Student: Which surface of the target does this binder cover? The target is a DUF3870 domain-containing protein from the Terrabacteria group, and its partner is a 76-residue minibinder.

Target: MNQGETVYIIGESRTNLDNAITKVYGTFYIAFEIIPETEEIIEVDCSRTLELTKDFIRRLFIGKKFVTDAEQIEAEVKRRYYGSSTKAIIVAYRDALKRFKKIKESNT

Starting binder: SLRFEIYKAYTKATLEYLVSKTVKQGRVRDEEIPSLFFQIADDAAELEDEDLSDEERERIFQEIFSLMAQIDRLLN

Predicted complex (target, then binder):
């Protein structure tokens, strides 16, 4: 059975400043599946990373409230993730948050 | 500020140059070069934070300049 109606949201870590890099190497992104009524994050995936890293990132997000827990989530990423993509994770998450808020505003 | 607009323009032009040179040398997949470019991309992502102080913004750009210089040394 489905866990209730969900939505699929992608956030990207791409800027105008690094456009030359991403044209050759691609962008970092995180995909989220969430229940919009409760904000619960039920699935997470991301690009260009090891399976262990992907699984760890999933554990940072799954079960949290997408908007409400944003400060807590970002603090945990900074505290627990020791890799070159820490800033990219946070930017991709914030990009997804912005997209979600726009969708909610359009549907209310 | 005008200073940070100059930094952005310089960074964009320099990255275009460095990426083009990397491609021309057939080194897009060398281990060290992609890692340095990805660190620059992470710093560029950090610059999108609207709450950065001018001091923090300056520090990030100086890190970007250092990383670009490292790539330049590897390509020469």
């Amino acid at each position: 059975m489905n866990q209730g109606e969900t939505v699929y949201i992608i956030g990207e870590s791409r800027t105008n400043l690094d456009n030359a890099i991403t044209k050759v190497y691609g962008t970092f992104y995180i995909a989220f599946e969430i229940i919009p009524e409760t904000e619960e994050i039920i699935e997470v995936d991301c690009s260009r990373t090891l399976e262990l890293t992907k699984d760890f990132i999933r554990r940072l997000f799954i079960g949290k409230k997408f908007v409400t827990d944003a400060e807590q989530i970002e603090a945990e990423v900074k505290r627990r993730y020791y890799g070159s993509s820490t800033k990219a994770i946070i930017v991709a998450y914030r990009d997804a948050l912005k997209r979600f808020k726009k969708i909610k505003e359009s549907n209310t | 500020s005008l200073r940070f607009e100059i930094y952005k323009a310089y960074t964009k032009a320099t990255l275009e140059y460095l990426v083009s040179k990397t491609v021309k040398q057939g080194r897009v997949r060398d281990e060290e070069i992609p890692s340095l470019f990805f660190q620059i991309a992470d710093d560029a992502a950090e610059l999108e934070d609207e709450d950065l102080s001018d001091e923090e913004r300056e520090r990030i750009f100086q890190e970007i300049f250092s990383l670009m210089a490292q790539i330049d040394r590897l390509l020469n």

Tutor: Two binder helices cover a hydrophobic strip formed by target Leu17, Ala20, Ile21, Val24 and Tyr25, and the second reaches toward target Thr15, Lys87 and Val91. Every structure and effect on binding here is computed, not measured.

Student: Each round starts from the best design so far, the incumbent. What comes of Phe37Tyr with Asp42Met?

Tutor: Binder Phe37 rests against target Ile21 and Tyr25, while Asp42 grazes target Ser84, Ser85 and Ala88. Predicted binding is essentially unchanged, so the starting design stays. Tyr37 keeps the same partners, and Met42 meets target Ser85 and Ala88, with no evident net benefit.

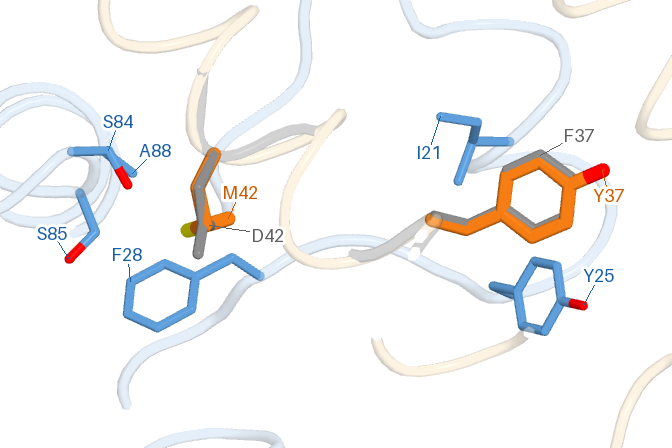
Asp42Met and Phe37Tyr are overlaid near target Ile21, Tyr25, Ser85 and Ala88, with old side chains gray, new ones orange and target residues blue. These views use one predicted model apiece and draw its polar contacts as dashes; the text counts only contacts that most of the models share.

Student: What about Leu15Ser?

Tutor: Binder Leu15, in the first helix, touches target Ile21. The change reduces predicted binding and is dropped. Serine hardly reaches the target, and binder Lys12 loses target Leu17. A small polar group probably covers this strip poorly.

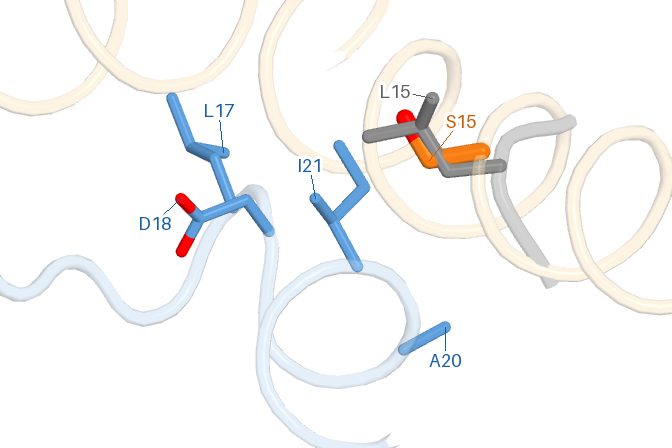
Leu15Ser is shown beside target Leu17 and Ile21.

Student: And Thr11Ile with Pro34Lys?

Tutor: Binder Thr11 contacts target Leu17, and Pro34, in the second helix, contacts target Tyr25. Predicted binding is improved, making this the incumbent. Both replacements keep those partners, while binder Asp42 gains a salt bridge to target Arg48. Isoleucine may suit its leucine neighbour, and removing proline may adjust the helix, but neither change is tested alone.

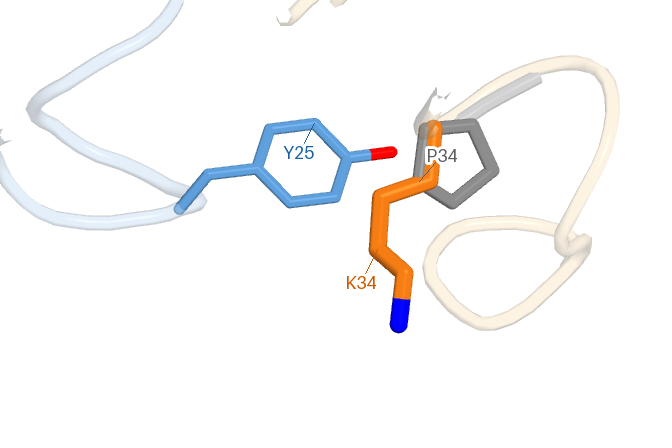
Pro34Lys appears in an overlay beside target Tyr25.

Student: How does Ala45Leu fare?

Tutor: Binder Ala45, in the second helix, touches target Ala88 in the incumbent. Here predicted binding is improved, and the change is kept. Leucine reaches target Ser13, Arg14, Thr15, Lys87, Ala88 and Val91, apparently filling space that alanine leaves empty. Binder Asp42 loses its salt bridge but gains a hydrogen bond to the backbone of target Lys87.

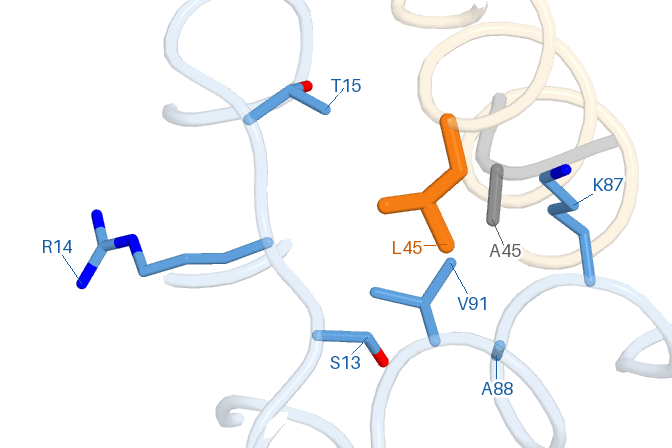
Ala45Leu is shown among target Ser13, Arg14, Thr15, Lys87, Ala88 and Val91.

Student: What does Val19Phe do?

Tutor: Binder Val19, in the first helix, lies against target Ala20 and Val24. Predicted binding is greatly reduced, so valine stays. The ring contacts target Val24 and Tyr25, while binder Val23 and Val28 both lose target Val24. Its bulk likely displaces these neighbours.

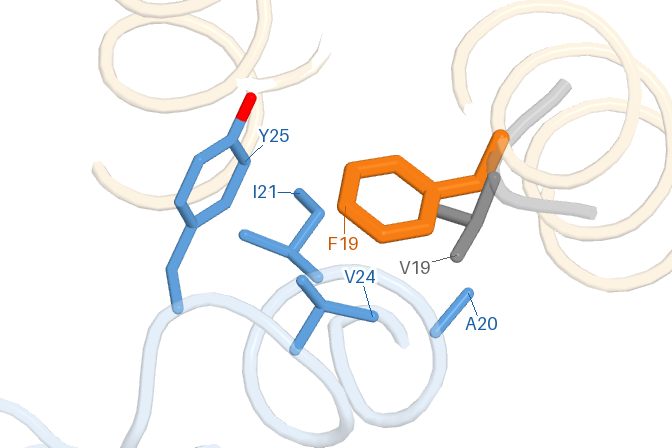
Val19Phe is drawn with target Ala20, Val24 and Tyr25.

Student: And the round with Ile11Tyr and Phe37Ile?

Tutor: Binder Ile11 meets target Leu17, and Phe37 meets target Ile21 and Tyr25. The pair leaves predicted binding about unchanged, and the incumbent stands. Those contacts persist, and Tyr11 adds a hydrogen bond to the backbone of target Leu17. Both positions seem tolerant, though opposing effects could cancel.

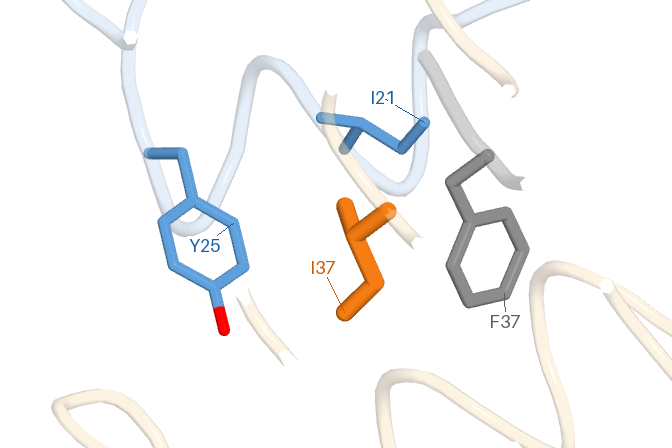
Phe37Ile is shown against target Ile21 and Tyr25.

Student: What follows from Ile33Leu with Leu45Asp?

Tutor: Binder Ile33 only brushes target Tyr25, while Leu45 occupies the pocket between the target's Ser13 to Thr15 loop and the helix bearing Ala88. Predicted binding is reduced, and neither is kept. Leu33 has no lasting contact. Asp45 hydrogen-bonds to target Ser13 but lies near target Asp18, so lost packing and charge repulsion are plausible causes.

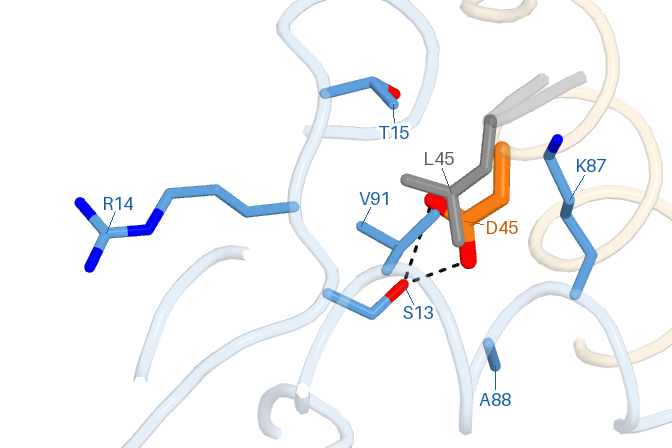
Leu45Asp appears among target Ser13, Thr15, Ala88 and Val91.

Student: How about Leu15Glu?

Tutor: Binder Leu15 still leans on target Ile21. Predicted binding is sharply reduced, and leucine remains. Glutamate also touches Ile21, but binder Ile11 and Lys12 lose target Leu17. Holding a charge against this nonpolar surface is probably costly.

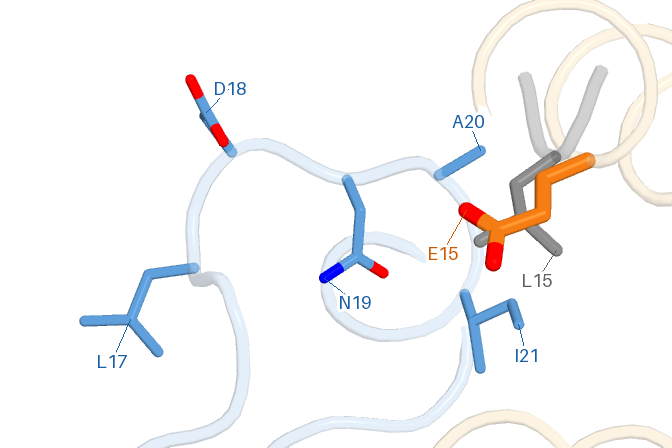
Leu15Glu is drawn beside target Leu17, Asp18 and Ile21.

Student: What happens with Asp42Tyr?

Tutor: Binder Asp42 contacts target Ser85 and Lys87 and hydrogen-bonds to the backbone of Lys87 and Ala88. With tyrosine, predicted binding is reduced, so the incumbent holds. The ring lies against target Ser84, Ser85 and Ala88 without those bonds. Aspartate likely suits the exposed backbone amides where this target helix begins.

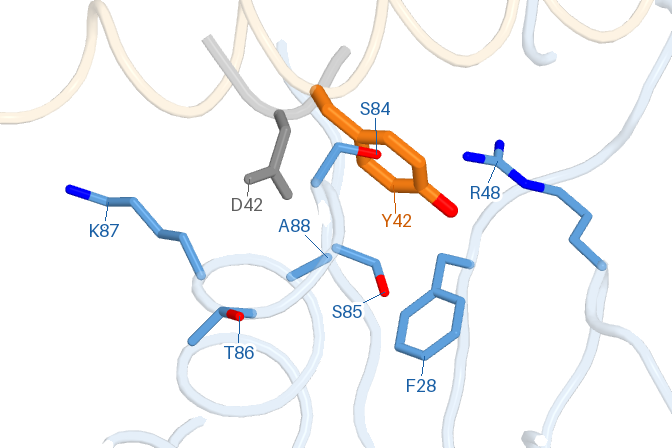
Asp42Tyr is shown with target Ser84, Ser85, Lys87 and Ala88.

Student: And Asp42Thr?

Tutor: It replaces the same backbone-bonded aspartate. Predicted binding is reduced here too, and Asp42 stays. Threonine only skims target Ser84, Ser85 and Lys87, suggesting that polarity alone cannot replace the carboxylate's reach and charge.

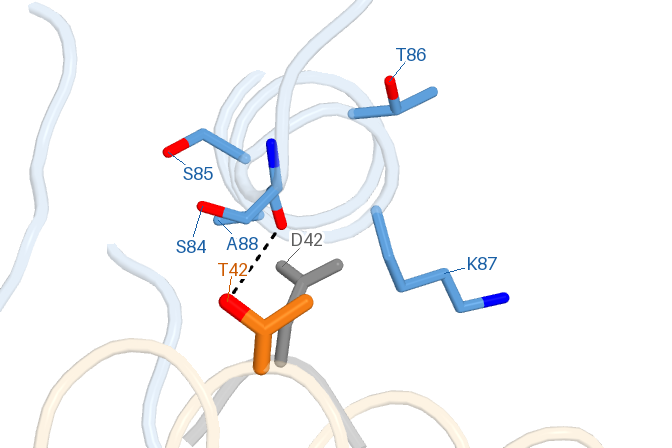
Asp42Thr appears near target Ser84, Ser85 and Lys87.

Student: What of Ala44His with Leu45Asp?

Tutor: Binder Ala44 touches target Leu17, and Leu45 sits in its pocket. This round greatly reduces predicted binding and is discarded. His44 hydrogen-bonds to target Asn16, and Asp45 to the backbone of target Arg14, but Asp45 misses target Lys87 and Ala88. The new bonds seem not to repay the loss of leucine, and histidine may add its own cost.

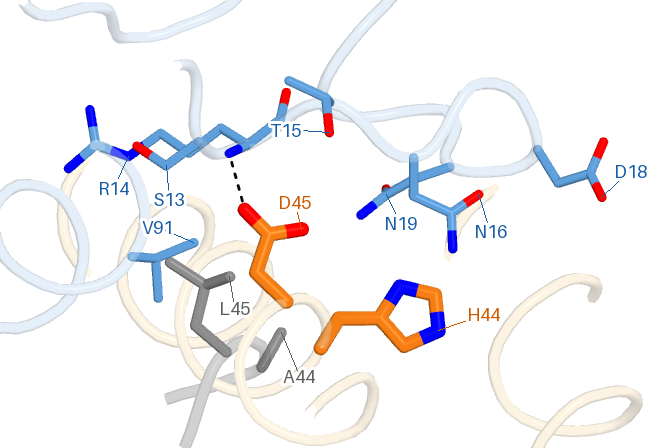
Leu45Asp and Ala44His are drawn with target Ser13, Arg14, Asn16 and Val91.

Student: Where do Lys8Met and Leu15Phe lead?

Tutor: Binder Lys8 lies along target Leu17, and Leu15 against target Ile21. Predicted binding is much reduced, so both are dropped. Met8 makes no stable contact. Phe15 spreads over target Leu17, Ala20 and Ile21, but binder Val19 and Val23 lose target Val24, and Phe37 loses target Ile21. The ring may wedge its neighbours away, though its share is not isolated.

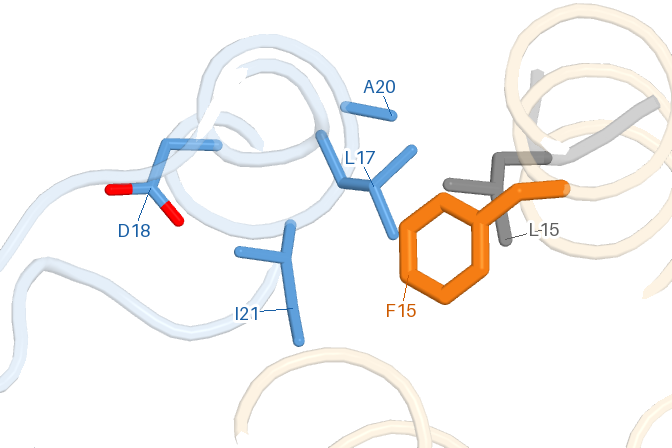
Leu15Phe is shown by target Leu17, Ala20 and Ile21.

Student: And Leu45Glu with Glu48Lys?

Tutor: Binder Leu45 fills the pocket, and Glu48 touches target Thr15. Predicted binding is strongly reduced, leaving the incumbent in place. Glu45 hydrogen-bonds to target Ser13 and retains Lys87, Ala88 and Val91, while Lys48 bonds to the backbone of target Arg14. Binder Asp42 loses its hold on target Lys87. Partly burying a carboxylate may cost more than the new bonds return.

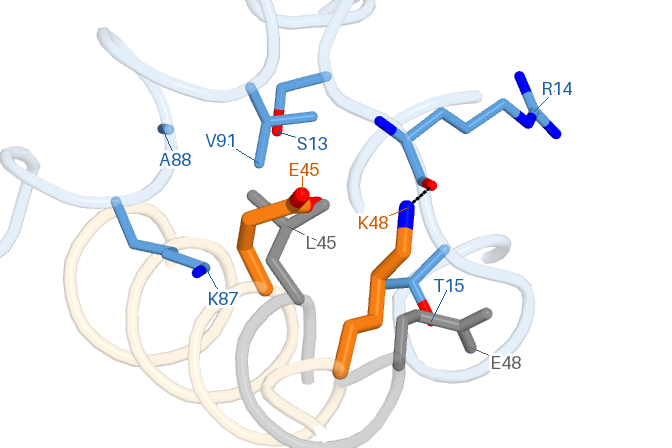
Leu45Glu and Glu48Lys appear with target Ser13, Arg14, Thr15 and Lys87.

Student: How do Ile11Phe and Leu45Lys fare?

Tutor: Binder Ile11 contacts target Leu17, and Leu45 spans the pocket from target Ser13 to Ala88. The result is greatly reduced predicted binding, and neither carries forward. Phe11 keeps its partner. Lys45 forms a salt bridge with target Asp95 but leaves Lys87 and Ala88. As in the other pairs with a charge here, losing leucine's nonpolar fit is the likely problem.

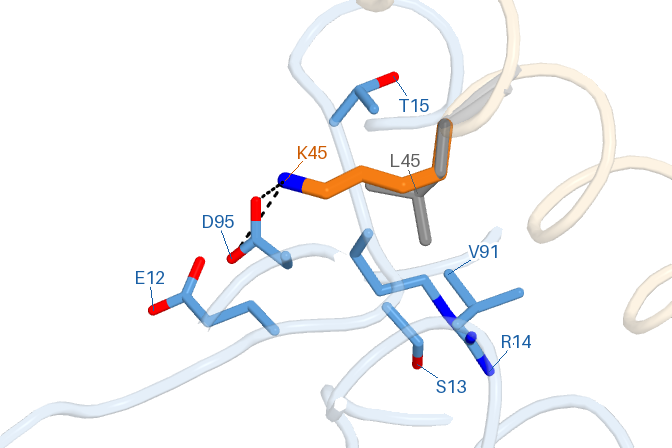
Leu45Lys is overlaid near target Ser13, Thr15, Val91 and Asp95.

Student: What about Val23Ile with Asp43Asn?

Tutor: Binder Val23, in the first helix, touches target Val24, while Asp43, in the second, has no consistent partner. Predicted binding is improved, and this becomes the incumbent. Ile23 keeps target Val24, and Asn43 remains unengaged. Elsewhere, binder Glu16 meets target Ala20, and Asp49 forms a salt bridge with target Lys87. Isoleucine may fit more snugly, but contacts at the changed positions do not explain the gain.

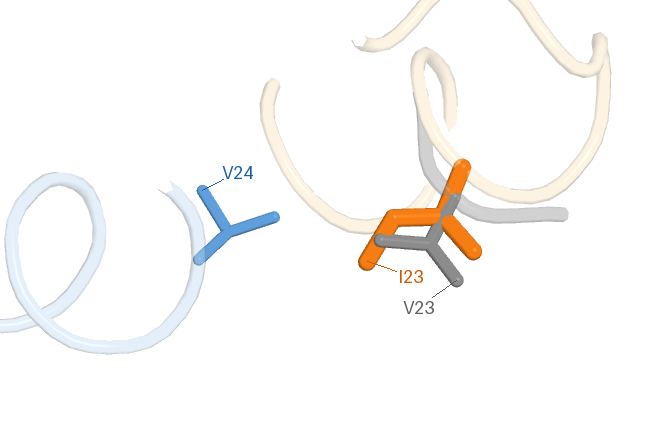
Val23Ile is shown next to target Val24.

Student: And Leu15Lys with Phe37Leu?

Tutor: Binder Leu15 and Phe37 share target Ile21, and Phe37 also touches target Tyr25. Predicted binding is severely reduced, so the incumbent stays. The replacements keep those partners, yet binder Lys8, Ile11 and Lys12 all lose target Leu17. Given Leu15Glu, the charge at position 15 is the likelier cause.

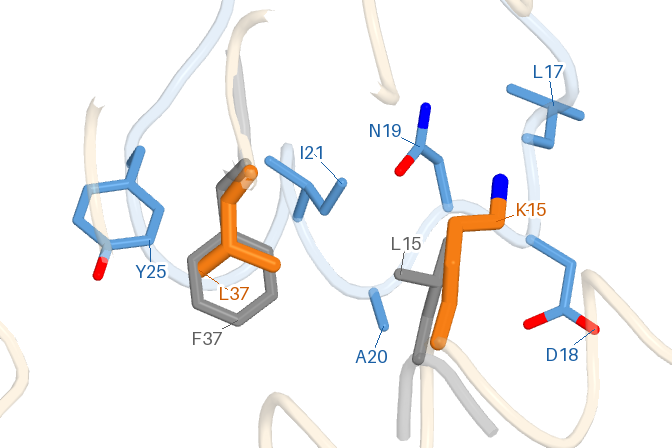
Leu15Lys and Phe37Leu are drawn with target Leu17, Ile21 and Tyr25.

Student: Which design comes out best overall?

Tutor: The one carrying Thr11Ile, Val23Ile, Pro34Lys, Asp43Asn and Ala45Leu. Its predicted binding is greatly improved over the start, and its interface is modelled with confidence.

Final binder: SLRFEIYKAYIKATLEYLVSKTIKQGRVRDEEIKSLFFQIADNALELEDEDLSDEERERIFQEIFSLMAQIDRLLN

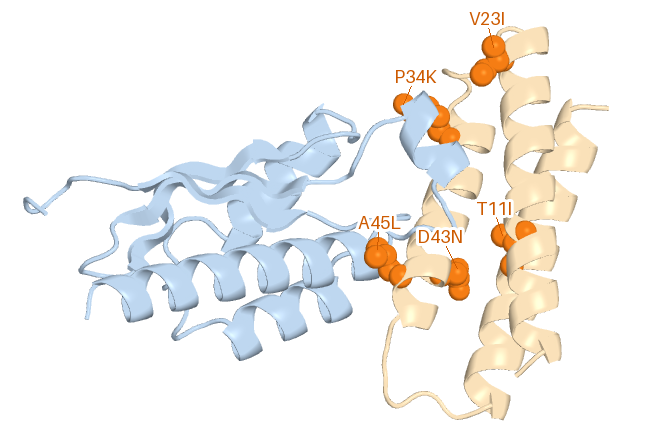
The final complex shows the target in pale blue and the binder in pale orange, with side chains changed from the start as orange spheres.

Student: So what does this target want from a binder?

Tutor: The predictions favor leucine at binder position 45, in the pocket between target Thr15 and Ala88, and aspartate at 42, bonding to the backbone of target Thr86, Lys87 and Ala88. That preference for aspartate appears with Leu45 present, since the earlier pair containing Met42 is about neutral.

Along the target's hydrophobic strip, they favor medium-sized nonpolar side chains, especially binder Leu15 against target Ile21 and Val19 against target Ala20 and Val24. Binder Ile11 and Ile23 fit this pattern, though each arrives with another change, and position 37 appears to accept several largely hydrophobic residues.

They argue against charge at binder positions 15 and 45, serine at 15, a ring at 19 and probably at 15, and tyrosine or threonine at 42. An added hydrogen bond or salt bridge is no assurance of improved predicted binding when nonpolar packing is lost along with it.